Q: The target is a bacterial ASCH domain-containing protein: MGQWLLVRQKSTGKAEPEKIYKGVGAMKAITIREPWASMIADGKKMIEVRTWKTRHRGKLLLCAGKRKPGPLAGLAFAVADLADVRPLRPTDRNKTGGIFIPGAYAWVLSNIKKIQPFPARGWPGIFDHPIN

The starting design is a nanobody: QVQLQESGGGLVQAGGSLRLSCAVSGSIFDFPVVGWYRQAPGKQREFVASITSFGSTNYRDSVKGRFTISRDNAKNTVYLQMNSLKPEDTAVYYCNADGYRGGGPDDFADYWGQGTQVTVSS

A model of the two together, with the target as the first chain:
């Protein structure tokens, strides 16, 4: 399961507070390992590179993976717009953080806005993440 | 297949300097980022510095101004110049070369060296 859901609890005859369903407030997310996540946060990278494409466009929560140490490892750190997914070009290397993989796709990020970082488990692919 | 060989570690007094080397078998251009990490006894491995294929650098805050990462593409080698060393810099230093395959958590394509010990005596 690549998403977190909080089950809405009903009020009981014991006057217990209700819980809110988290699944209705989820955002699409991807995981980017360090040091690449920090490059995005620092404005040094605005194109993510994947060997697969997606039809998703719009908001994307950016999470840093835990496998490699770094300042953002294990944290959700930014929200961006996934503006385009297209074939990667060699001329993109100054926007990818130096990455070029023949046959890969450029995931063009725009409007990258840093958030107060919070702990988030990373998953493969695009996944749904609850909104705080 | 891909091998990373660290060298240049040793014992040094506080305030001293060391230069670490990481030789990468094959072409260093296959690795968009190469970096240095360190692990002290009983602690988790931590990021120290990295350099991209375009020469863009990043440093752990505690080493900024004291450590300099650089690369020599002709020699397939990355260096860490460590100046003004402190006892808290004592650790095994590891080189990491990341070939990057899509950026996701399952797109693992990095390699680690065996490490070189740096000991800073007070």
């Amino acid at each position: 399961m690549g998403q977190w859901l909080l089950v809405r609890q009903k009020s009981t005859g014991k006057a217990e507070p209700e819980k809110i369903y988290k699944g209705v407030g989820a955002m699409k997310a991807i995981t980017i390992r360090e040091p690449w996540a920090s490059m995005i946060a620092d404005g040094k990278k605005m194109i993510e590179v994947r060997t697969w494409k997606t039809r998703h466009r719009g908001k994307l929560l950016l999470c840093a993976g835990k496998r490699k140490p770094g300042p953002l490892a294990g944290l959700a750190f930014a929200v961006a717009d996934l503006a385009d997914v297209r074939p990667l070009r060699p001329t993109d290397r100054n926007k990818t953080g130096g990455i070029f993989i023949p046959g890969a796709y450029a995931w063009v990020l725009s409007n990258i806005k840093k958030i107060q970082p919070f702990p988030a488990r990373g998953w493969p692919g695009i996944f749904d993440h609850p909104i705080n | 297949q891909v091998q990373l060989q660290e060298s240049g570690g040793g014992l040094v007094q506080a305030g001293g300097s060391l230069r670490l080397s990481c030789a990468v078998s094959g072409s260093i251009f296959d690795f968009p980022v190469v970096g240095w990490y360190r692990q002290a006894p009983g602690k988790q491995r931590e990021f120290v510095a990295s350099i991209t294929s375009f020469g863009s650098t990043n440093y752990r805050d505690s080493v900024k101004g004291r450590f300099t990462i650089s690369r020599d593409n002709a020699k397939n080698t990355v260096y860490l110049q460590m100046n003004s060393l402190k006892p808290e810099d004592t650790a095994v230093y590891y080189c990491n070369a990341d070939g990057y395959r899509g950026g996701g958590p399952d797109d693992f394509a990095d390699y680690w060296g065996q490490g070189t010990q740096v000991t800073v005596s007070s």

How does it sit?

A: Every structure and outcome here is computed, and none comes from an assay. Numbering is sequential along each chain, with no antibody scheme. In CDR1, P32 rests on target I99, and V33 on target P35 and W36. CDR2 meets target M39, K44, R93 and N94. In CDR3, D98 forms salt bridges with target R33 and K68, while N96 hydrogen-bonds to that lysine.

Q: With that as the baseline, what does Y100→R in CDR3 do?

A: It ranks worse. Tyrosine lies against target W36, V49 and I99 and hydrogen-bonds to target E48. Arginine only grazes target I101, apparently replacing little of this, and binder F54, P105 and F108 also lose contacts.

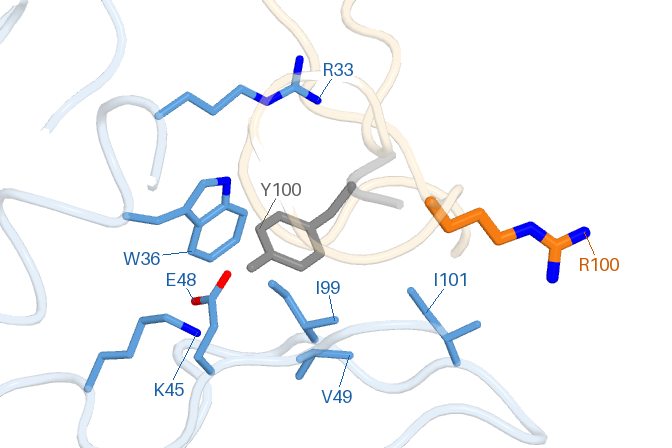
Y100→R near target W36, E48 and I99, with the old side chain gray, the new one orange and target residues blue. In every panel, a dashed line is a polar contact in that particular model; the text follows the consensus of the predictions, so the two can differ.

Q: And Y100→N?

A: It is less likely to bind, by the model. Asparagine lacks tyrosine's broad ring, but no reliable pose emerges to explain the result.

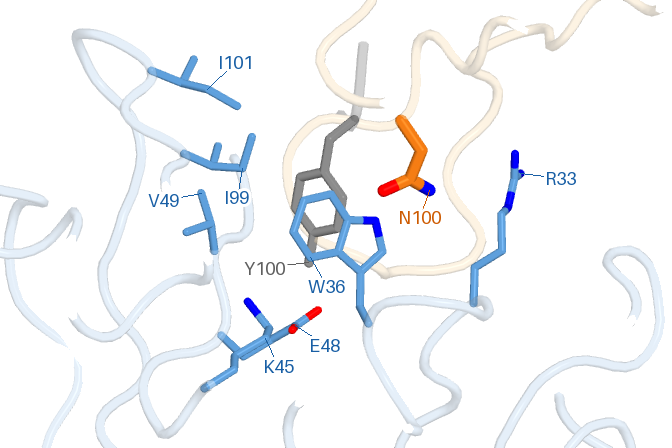
Y100→N with target W36, E48 and V49.

Q: What about T52→H/N96→E?

A: That is a large predicted loss. T52 in CDR2 normally touches target M39, and N96 bonds to target K68. The variant cannot be placed with confidence, so neither the bulkier histidine nor the new charge can be singled out.

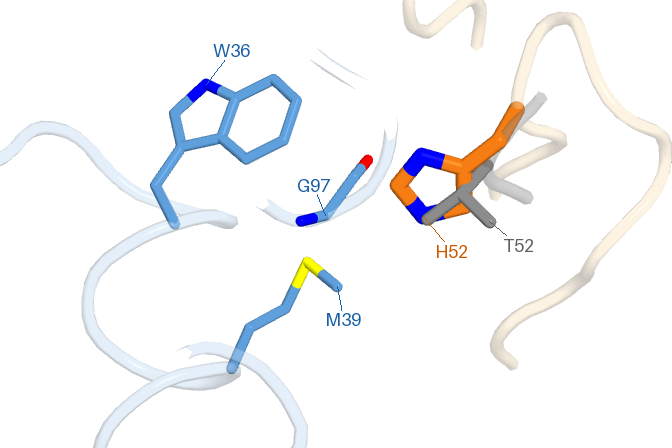
T52→H beside target W36, M39 and G97.

Q: How does N58→L/Y100→L fare?

A: It ranks better and becomes the baseline. In CDR2, leucine 58 settles against target S38, which asparagine only brushes. L100 holds no lasting contact, while binder F108 gains packing against target R33. The tyrosine's contacts are thus dispensable in this combination, though neither edit can take the credit alone.

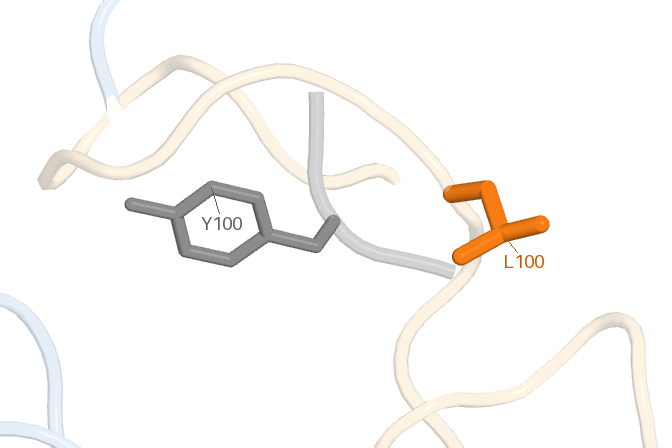
Y100→L, with the old binder overlaid on the new pose.

Q: What comes of V34→T/D106→G?

A: This step is predicted to destabilize the complex. Position 34 in CDR1 has no stable target contact either way, and glycine in CDR3 gives up a faint touch on target R67. The pose shifts, bringing binder V33 and L58 onto target M39, so the contacts leave the loss unexplained.

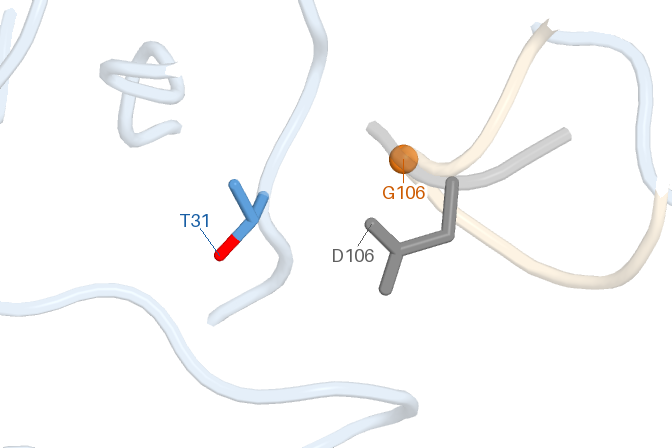
D106→G near target T31, with the old binder overlaid on the new pose.

Q: And R101→S/F108→L/D110→K, all in CDR3?

A: The design ranks far worse. In the baseline, F108 lies against target R33, W36 and I99, and D110 pairs with target R33. Both sets of contacts vanish as the pose moves, and S101 only skims the surface. Removing a ring and reversing a charge beside an arginine plausibly both hurt, even though binder D107 picks up a salt bridge to it.

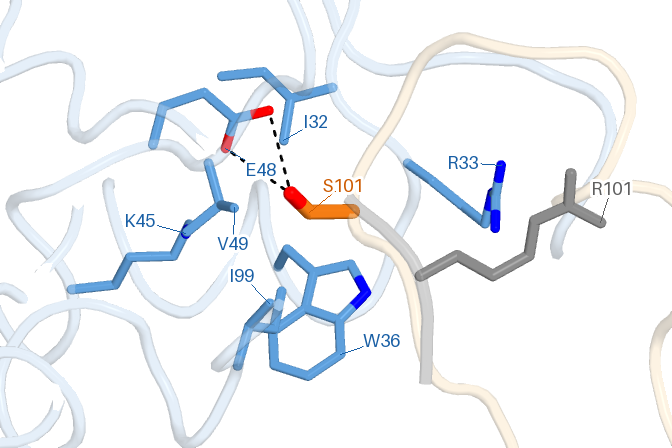
R101→S near target I32, R33 and I99, with the old binder overlaid on the new pose.

Q: What does P32→I/F54→I/D106→G do?

A: It gives a predicted gain, and all three edits carry forward. In CDR2, F54 rests only on target N94, whereas isoleucine also reaches target G97 and G98. A branched side chain may fit better against their exposed backbone. I32 loses proline's contacts with target W36 and I99, but binder D30 and S53 gain hydrogen bonds to target R93. Position 106 still just brushes target R67. The individual contributions remain unresolved.

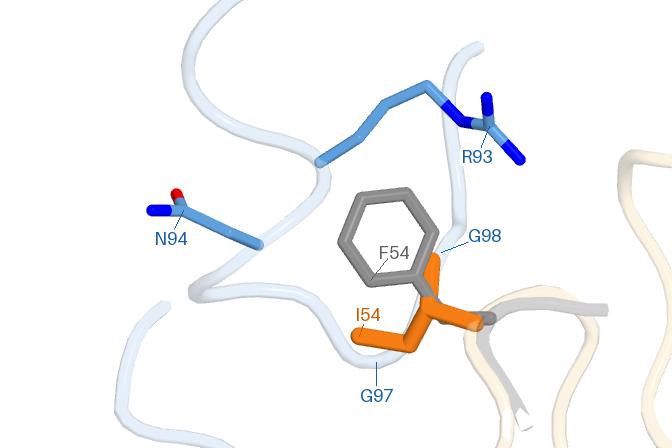
F54→I with target N94, G97 and G98.

Q: What about S50→E in CDR2?

A: It is far less likely to bind, by the model. Serine sits against target P35, and the variant has no trustworthy pose. A longer, charged side chain may be hard to accommodate beside that nonpolar ring.

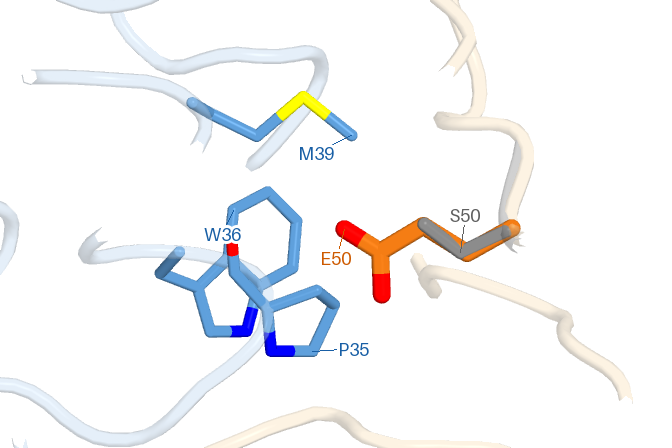
S50→E near target P35, W36 and M39, with the variant overlaid on the earlier pose.

Q: And I54→R/L58→N/G103→R?

A: The predicted loss is large. R54 keeps target N94 but loses both glycines, N58 loosens the contact with target S38, and R103 in CDR3 finds no steady partner. Binder F47 and S50 also leave target P71 and P35, respectively. Trading aliphatic side chains for polar ones seems to cost packing.

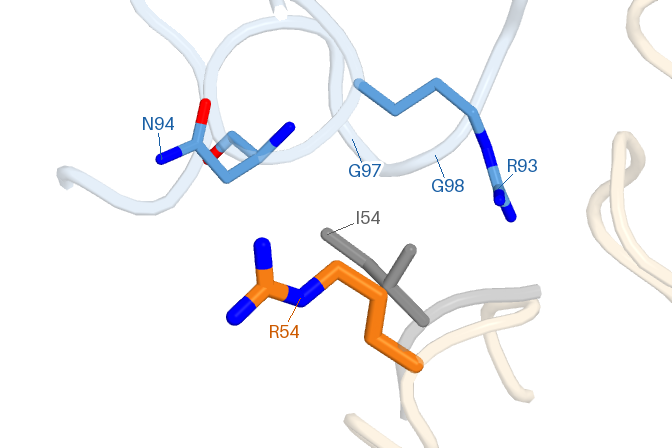
I54→R with target N94, G97 and G98.

Q: How does F31→Y in CDR1 compare?

A: It ranks about the same, so the baseline keeps phenylalanine. Either ring only grazes target G98, I99 and F100, which suggests the hydroxyl has little to do. Binder V33 gains contact with target M39, without evident benefit.

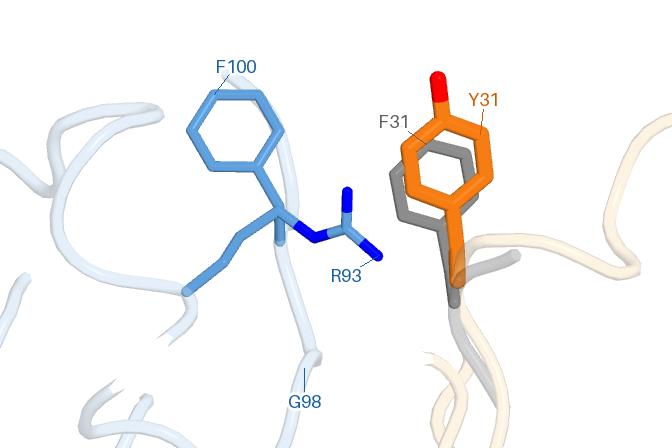
F31→Y near target R93, G98 and F100.

Q: What happens with V33→Y/R101→Y/G104→Y?

A: They are predicted to destabilize the complex greatly. Y33 keeps valine's partners, target P35 and W36, while Y101 stays peripheral and Y104 in CDR3 adds packing against target W52 and G125. However, binder F47 and S50 come off their target prolines. The added bulk may disturb how the nanobody seats.

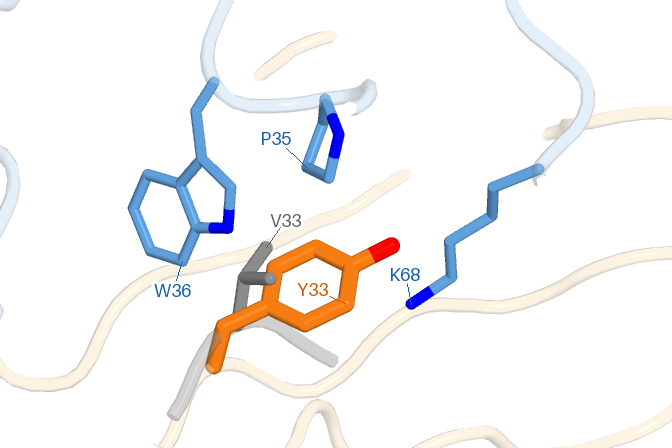
V33→Y beside target P35, W36 and K68.

Q: And D98→E in CDR3?

A: This edit is predicted to stabilize the complex and joins the baseline. Glutamate keeps the salt bridges to target R33 and K68, adds a hydrogen bond to target W36 and lies along the lysine. Its extra methylene probably gives the same charge a more useful reach. The pose shifts, putting binder I32 against target W36 and I99, and binder T52 against that tryptophan too. Binder D30 loses its bond to target R93, and S50 its packing against target P35.

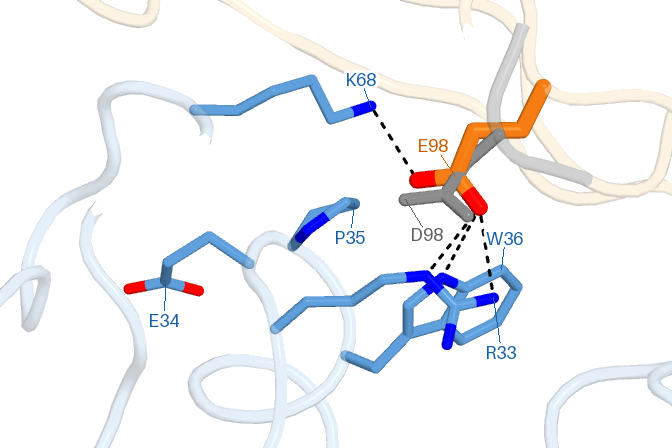
D98→E among target R33, W36 and K68.

Q: What does I32→L/L58→F/G106→D give?

A: It ranks far worse. L32 keeps target W36 but loses target I99. F58 stays on target S38 while trading target M39 for D42 and P71, and D106 only skims target R50 and W52. Losing two hydrophobic partners may matter, though the contacts hardly explain so large a drop.

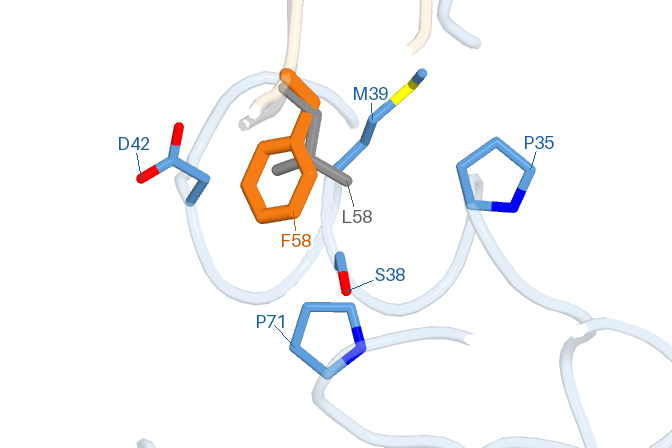
L58→F with target S38, M39, D42 and P71.

Q: What about N96→R?

A: It is a predicted loss. Asparagine's hydrogen bond to target K68 gives way to a positive charge close to that lysine, and binder E98 loses its salt bridge to it. Repulsion is the likely cause.

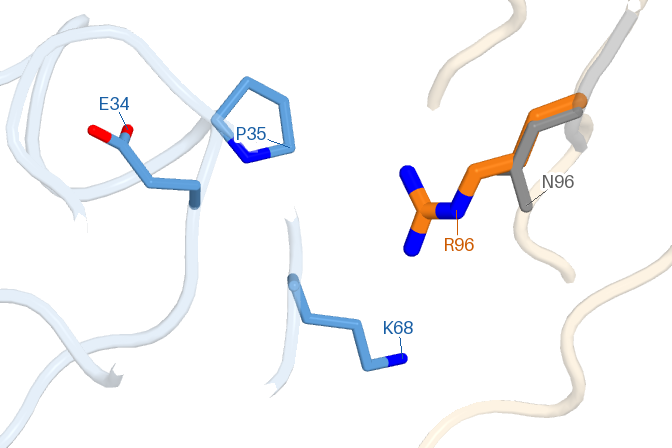
N96→R near target E34, P35 and K68.

Q: And L58→N/G106→D/D107→G?

A: The variant is less likely to bind, by the model. N58 hydrogen-bonds to target K44, D106 gains a salt bridge to target R50 and a hydrogen bond to target T51, and position 107 stays unengaged. But leucine's packing against target S38 and M39 goes, as does that of framework F47 against target G70 and P71. The new polar bonds, which compete with water, may not repay that loss.

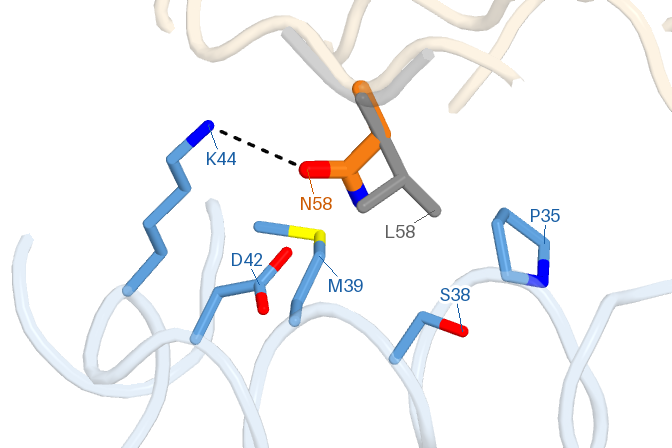
L58→N with target S38, M39 and K44.

Q: How does S50→M/E98→I/G106→M fare?

A: This step ranks worse. M50 lies against target P35 and M39, and M106 against target V49, T51 and I101. I98 touches target W36 and K68 but cannot make glutamate's salt bridges or hydrogen bond. Extra nonpolar contact apparently fails to make up for them.

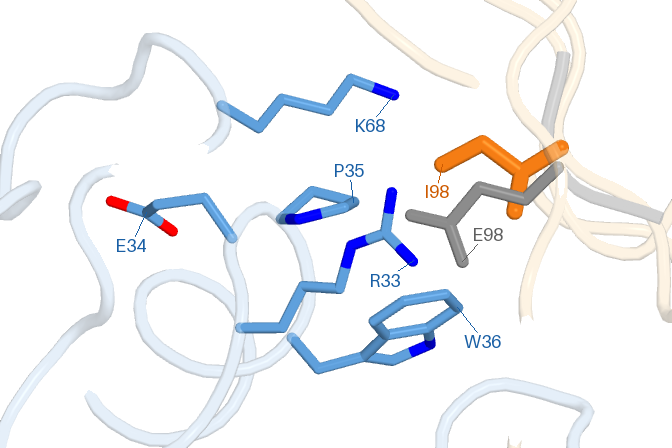
E98→I among target R33, W36 and K68.

Q: Which design is best overall?

A: The one carrying P32→I/F54→I/N58→L/D98→E/Y100→L/D106→G, which ranks far better than the start and has a confidently predicted interface.

Its sequence is: QVQLQESGGGLVQAGGSLRLSCAVSGSIFDFIVVGWYRQAPGKQREFVASITSIGSTLYRDSVKGRFTISRDNAKNTVYLQMNSLKPEDTAVYYCNAEGLRGGGPGDFADYWGQGTQVTVSS

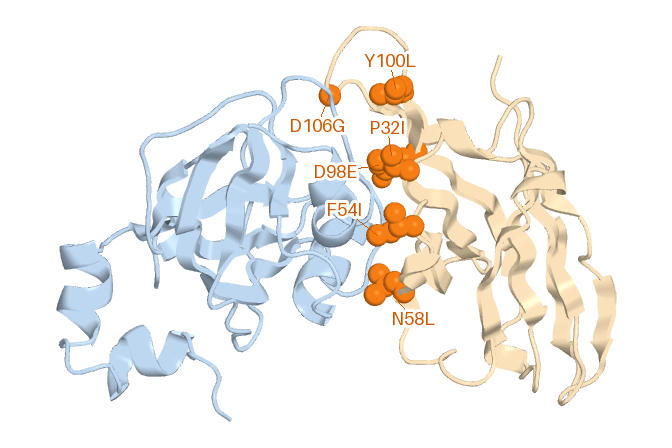
The whole final complex, with the target pale blue, the binder pale orange and the changed side chains as orange spheres.

Q: What does this target want from a binder?

A: The predictions favor acidic side chains facing target R33, R67 and K68, supplied by binder E98 and D110, with neutral N96 alongside. Glutamate at 98 is the only gain isolated by a single edit.

They also favor modestly sized side chains at binder 32, 33 and 52 around target W36, and framework aromatics Y37 and F47 on the target loop from P69 to P71. Aliphatic I54 appears to suit target G97 and G98, and L58 target S38 and M39, though that evidence comes from combined edits. Binder P105 and F108 cover target I101.

The predictions disfavor arginine at binder 96 and glutamate at 50, and, in the starting design, arginine or asparagine at 100. They also disfavor combinations that remove the acid at 98 or 110, replace L58 or add several bulky rings, even when new contacts appear.